# Shaping a nanobody for an Hpt domain-containing protein

The target, an Hpt domain-containing protein from Sphingopyxis: MSRDLRVAFIESARELADLMRRARCDANWLVAAERLKSLSATFGIIPLIQLAEEAMSGVPGDPVVLREINALVESID

The starting nanobody: QVQLQESGGGLVQAGGSLRLSCAASGTDVSRNDMGWYRQAPGKQREWVAGIFKTGKKMYADFVKGRFTISRDNAKNTVFLQMNSLKPEDTAVYYCNRGIFLISGEDGPWGKGTQVTVSS

The site is mostly helical, with the target's nonpolar I45, I46, P47, L51, L72 and I76 alongside charged R6, E54 and E68. At the start, the nanobody's W47, F52, M58, I99 and F100 lie against this surface, while its K56 and D106 form salt bridges with E54 and R6.

Every structure and binding effect here comes from a prediction model, not a measurement. Numbering is sequential along each chain, rather than by an antibody scheme. Swapped residues are the nanobody's, and the partners they contact are the target's.

## L101->M + S103->A

In CDR3, L101 has no lasting partner and S103 just grazes the target's M1. What happens with methionine and alanine there?

Binding is predicted to be about the same, so the starting design remains the current lead. A103 forms a backbone hydrogen bond with M1 and M101 brushes F43, G44 and I45, but the nanobody's K56 loses its salt bridge to E54. Gains and losses may cancel.

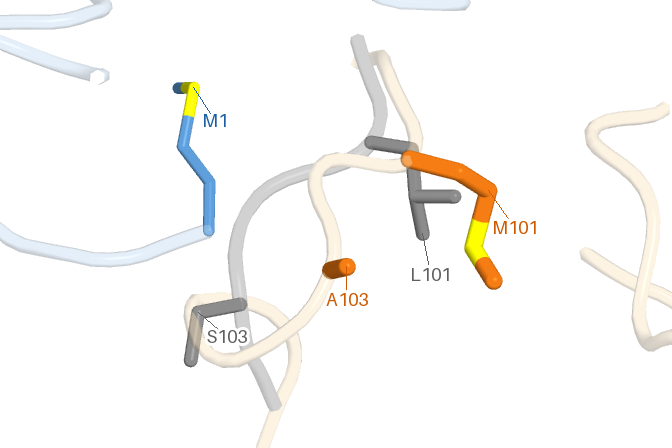
L101->M + S103->A near the target's M1, with old side chains gray, new ones orange and target residues blue. These views use one predicted model apiece and draw its polar contacts as dashes; the text follows the consensus of the predictions, so the two can differ.

## I99->V + F100->Q

I99 rests on the target's L72, and F100 covers I45, P47, L72 and I76. How does CDR3 fare with a smaller residue and a polar one?

The pair is expected to enhance affinity and becomes the current lead. Q100 makes little contact, but V99 now reaches P47, L72 and I76 and pairs its backbone with those of S75 and D77. Removing the ring may let the loop settle closer.

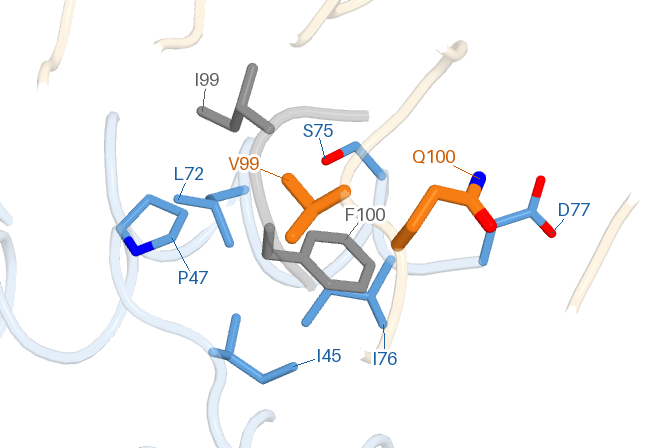
I99->V + F100->Q with the target's I45, P47, L72, S75, I76 and D77, the old binder laid onto the new pose.

## D33->I + S103->F

D33 in CDR1 hydrogen-bonds to the target's S75, and S103 to the backbone of M1. What comes of trading these bonds for nonpolar side chains?

This design is predicted to bind better, and both swaps are kept. I33 lies against A71 and L72, and F103 against F43. Burying nonpolar surface probably outweighs the lost polar contacts, including the salt bridge from the nanobody's D106 to R6.

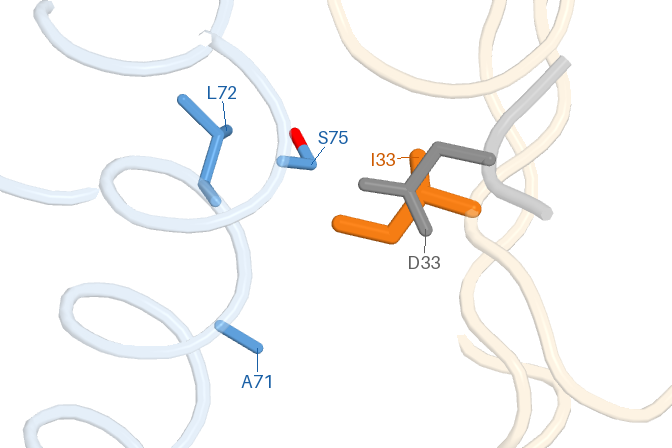
D33->I beside the target's A71, L72 and S75.

## L101->T + E105->S

By now L101 touches the target's R6, I45 and I76, while E105 hydrogen-bonds to S2 and forms a salt bridge with R6. What do smaller, neutral residues do?

The predicted effect is positive, giving a new lead. T101 retains I45 and I76, S105 has no steady partner, and the nanobody's F103 gains contact with F9. Trimming its neighbors may help that ring seat itself, and the exposed salt bridge was perhaps worth little.

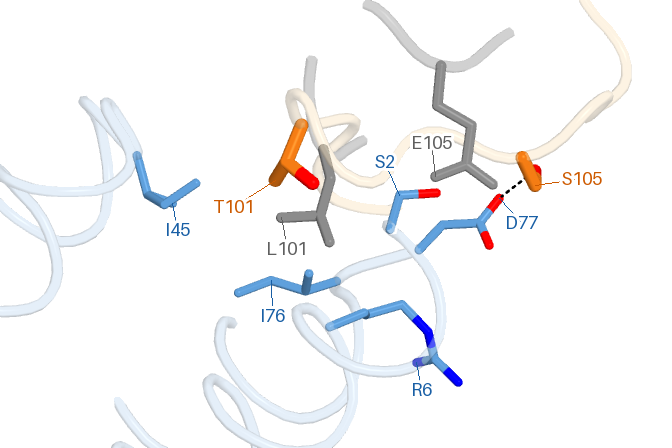
L101->T + E105->S with the target's S2, R6, I45, I76 and D77.

## F52->Y + S105->Y

F52 in CDR2 sits against the target's E68 and L72, whereas S105 is free. What does tyrosine do in both places?

The swaps are expected to reduce affinity sharply and are dropped. The model cannot place this variant reliably, so contacts offer no explanation, and either tyrosine could be responsible.

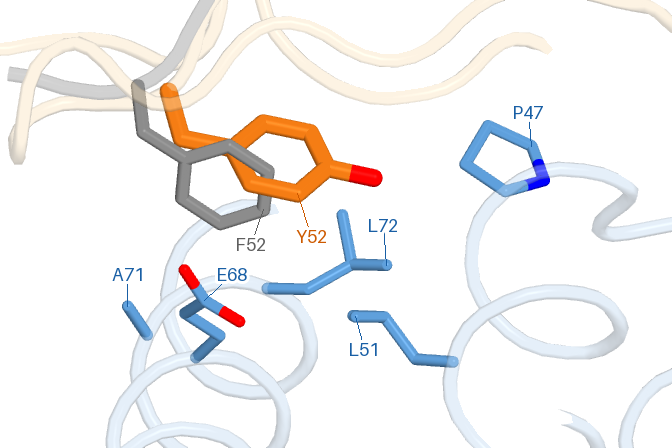
F52->Y with the target's P47, L51, E68, A71 and L72.

## F52->Y + S105->R

What if the same hydroxyl is added to the ring beside the target's E68 and L72, with arginine replacing the unengaged S105?

The variant is predicted to bind worse, and the lead stands. Y52 hydrogen-bonds to the backbone of E68 but leaves L72, and the nanobody's I33 loses A71. R105 finds no partner. The new bond may not repay the disturbed packing.

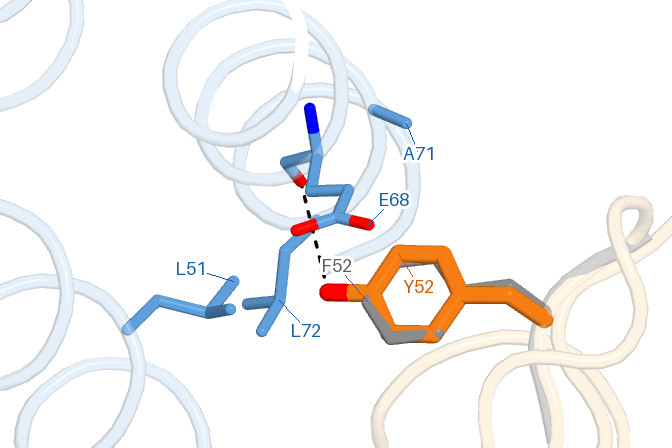
F52->Y near the target's L51, E68, A71 and L72.

## M58->L + S105->K

M58 in CDR2 spans the target's P47, Q50 and L51, and S105 still has no regular contact. How do leucine and lysine compare?

They are predicted to be tolerated, with no real gain, and are not kept. L58 holds P47 and L51 but not Q50, which suggests that the nonpolar contacts matter most here. K105 stays free, while the nanobody's T101 and G104 gain hydrogen bonds to D77.

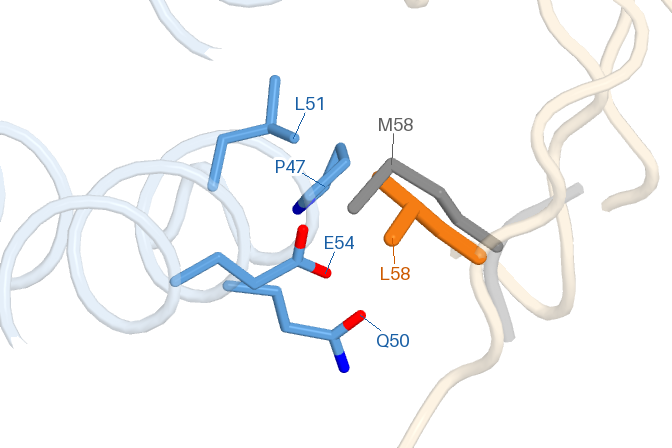
M58->L with the target's P47, Q50, L51 and E54.

## K56->R + G98->Q

K56 in CDR2 forms salt bridges with the target's E54 and E68, and G98 in CDR3 lightly touches S75. What follows from keeping the charge while enlarging both residues?

The predicted effect is strongly negative, so the lead is unchanged. No dependable pose emerges. Glutamine might crowd the loop, or arginine might fit the acidic pair poorly, but this round cannot separate them.

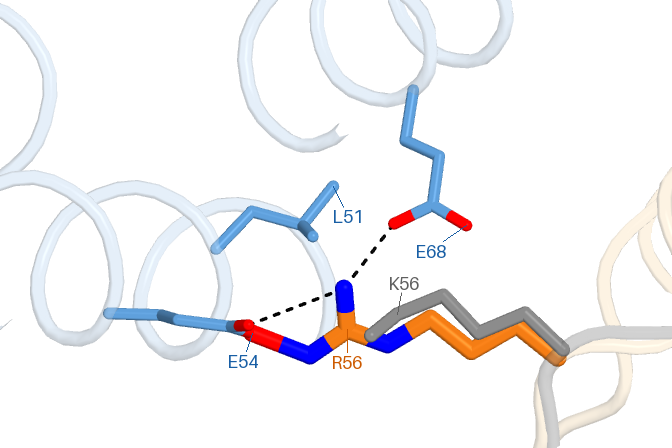
K56->R near the target's L51, E54 and E68.

## V99->W + T101->L

V99 contacts the target's P47, L72 and I76 and the backbones of S75 and D77, while T101 lies on I45 and I76. How does this surface take more nonpolar bulk?

The pair is predicted to impair binding and is set aside. W99 reaches I45 but gives up L72 and the backbone pairing, though it keeps a hydrogen bond to S75. L101 loses steady contact. The larger residues probably hold the loop away.

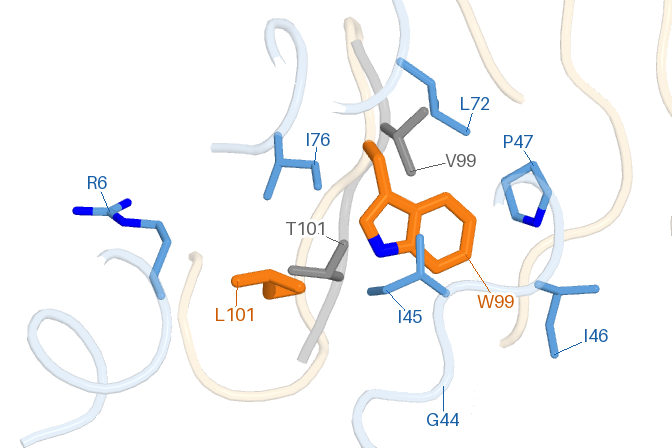
V99->W + T101->L with the target's I45, P47, L72 and I76.

## V99->A + G104->N

What about shrinking V99, on the target's P47, L72 and I76, while giving a side chain to G104, which skims D77?

Affinity is expected to stay much the same, and the lead stays too. A99 retains only P47, N104 has no steady partner, and the nanobody's T101 loses I76. The contacts do not explain why these losses cost so little.

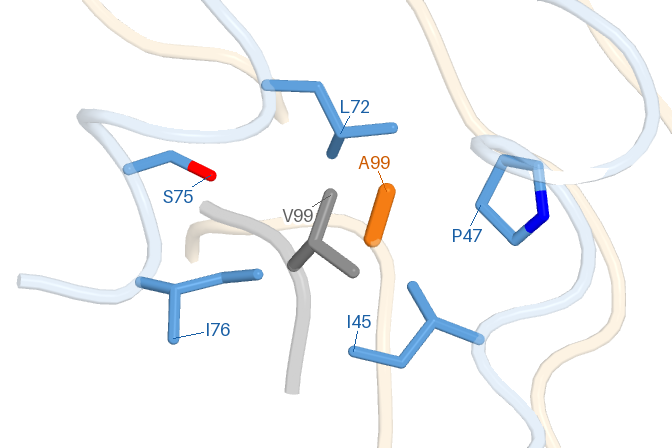
V99->A with the target's I45, P47, L72, S75 and I76.

## K56->Y + F103->E

K56 pairs with the target's E54 and E68, and F103 nestles among L5, R6, F9 and F43. What happens when a charge becomes a ring and a ring becomes a charge?

This is predicted to be severely damaging and is discarded. The model finds no convincing arrangement. Tyrosine cannot form the salt bridges, and glutamate is costly to bury, so either swap could account for it.

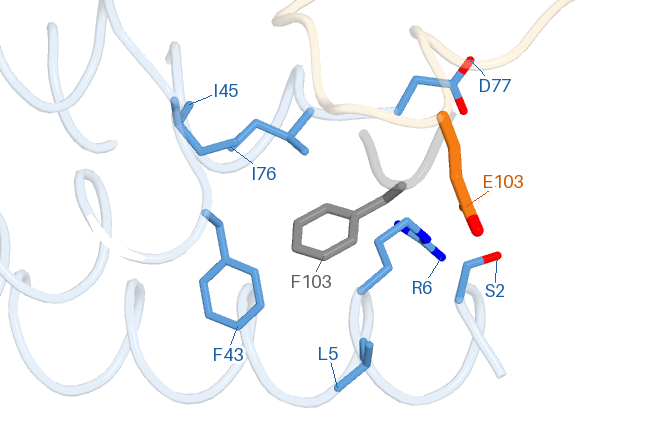
F103->E near the target's L5, R6 and F43, the variant laid onto the earlier design's pose.

## F52->L + S105->D

F52 contacts the target's E68 and L72, and S105 has no fixed partner. What do leucine and aspartate bring?

The design is predicted to bind far worse, leaving the lead in place. D105 does form a salt bridge with R6, but L52 loses L72. The nanobody's I33 also loses A71, and its V99 no longer hydrogen-bonds to S75. A peripheral charge pair seems unable to offset a loosened center.

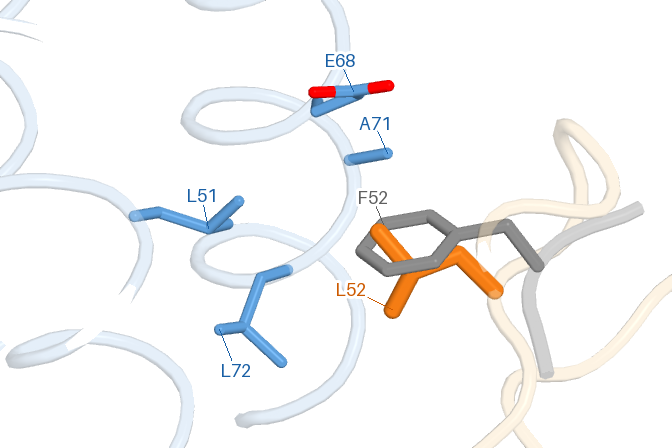
F52->L with the target's L51, E68, A71 and L72.

## F52->Y + G104->N

How does tyrosine fare in place of F52, against the target's E68 and L72, when asparagine replaces G104 at the edge of D77?

A large drop in affinity is predicted, and neither swap is kept. Y52 shifts from E68 toward L51, and N104 only brushes S75 and I76. The nanobody's K56 loses its salt bridge to E68, and its V99 loses I76 and backbone pairing with S75. Since N104 was tolerated alongside A99, tyrosine is the likelier cause.

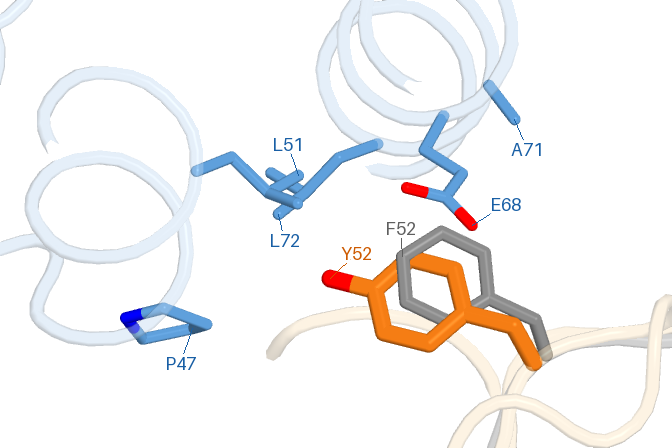
F52->Y among the target's P47, L51, E68, A71 and L72.

## F52->Y + F103->Q

F52 meets the target's E68 and L72, and F103 meets L5, R6, F9 and F43. What if both positions become more polar?

The swaps are predicted to impair binding greatly, so the lead holds. There is no trustworthy pose to inspect. Glutamine presumably covers the nonpolar patch poorly, but every design carrying Y52 has also scored below the lead.

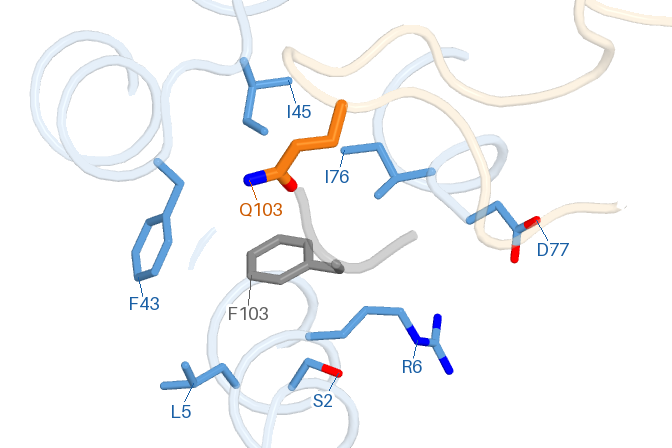
F103->Q near the target's L5, R6 and F43, the variant laid onto the earlier design's pose.

## D28->I + S105->G

Neither D28 in CDR1 nor S105 in CDR3 makes steady contact with the target. What do isoleucine and glycine do in their places?

The pair is predicted to be advantageous and becomes the current lead. Neither new residue engages the target, but the nanobody's T101 and G104 now hydrogen-bond to the backbone of D77. Glycine may ease the loop's turn. Similar bonds appeared with L58 and K105 without a gain, however, so the contacts are an incomplete explanation.

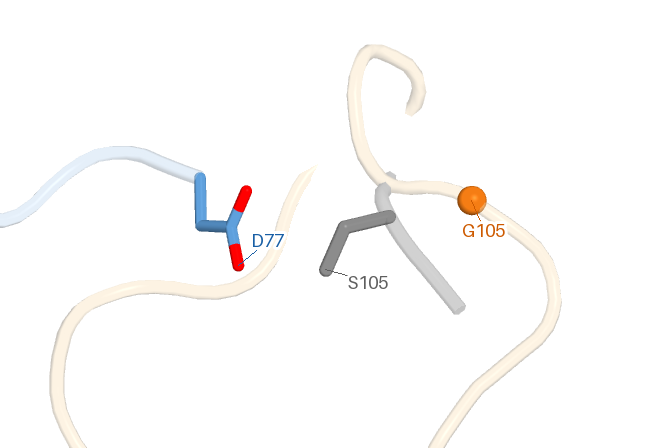
S105->G near the target's D77.

## G98->T + F103->Q

G98 barely meets the target's S75, while F103 lies on L5, R6, F9 and F43. How do threonine and glutamine serve?

They are expected to reduce affinity markedly and are not adopted. T98 hydrogen-bonds to the backbone of S75, but Q103 merely grazes S2. The nanobody's V99 and T101 lose backbone pairing with S75 and D77, respectively. Losing the ring, crowding position 98, or both may unseat the loop.

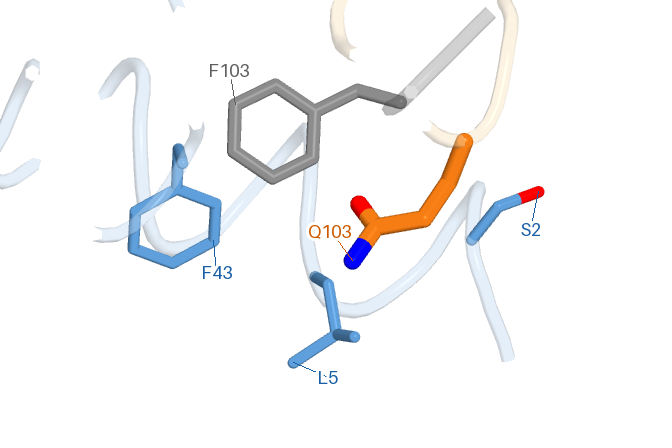
F103->Q with the target's S2, L5 and F43, the old binder laid onto the new pose.

## What this target wants from a binder

The best design carries D28->I + D33->I + I99->V + F100->Q + L101->T + S103->F + E105->G. It is predicted to bind far better than the starting nanobody, with a confidently modelled interface.

Its sequence: QVQLQESGGGLVQAGGSLRLSCAASGTIVSRNIMGWYRQAPGKQREWVAGIFKTGKKMYADFVKGRFTISRDNAKNTVFLQMNSLKPEDTAVYYCNRGVQTIFGGDGPWGKGTQVTVSS

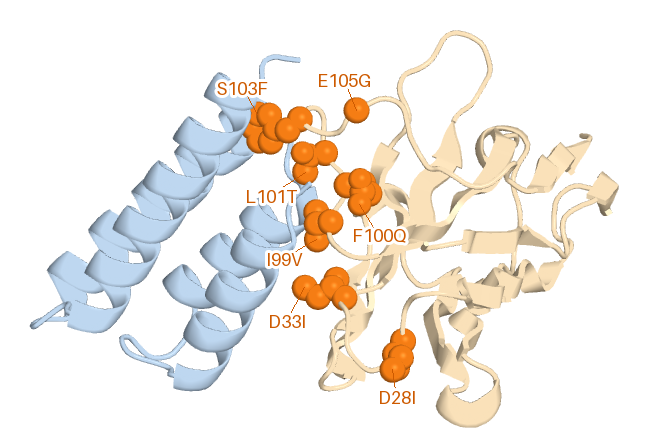
The final complex, with the target pale blue, the binder pale orange and side chains that differ from the start as orange spheres.

Because swaps came in pairs, single-position lessons are inferences. The predictions favor nonpolar cover: the nanobody's I33 on the target's A71 and L72, F52 on E68 and L72, W47 on I46 and P47, and methionine or leucine at 58 on P47 and L51. They also favor F103 against L5, R6, F9 and F43, and K56 between E54 and E68.

In CDR3, the predictions favor compact residues at 99 and 101, glutamine at 100 and glycine at 98 and 105, with the loop's backbone close to the target's S75 and D77. They argue against extra bulk at 98, 99 and 101, polar residues at 103, replacing F52 or K56, and giving up central packing for a salt bridge at the rim.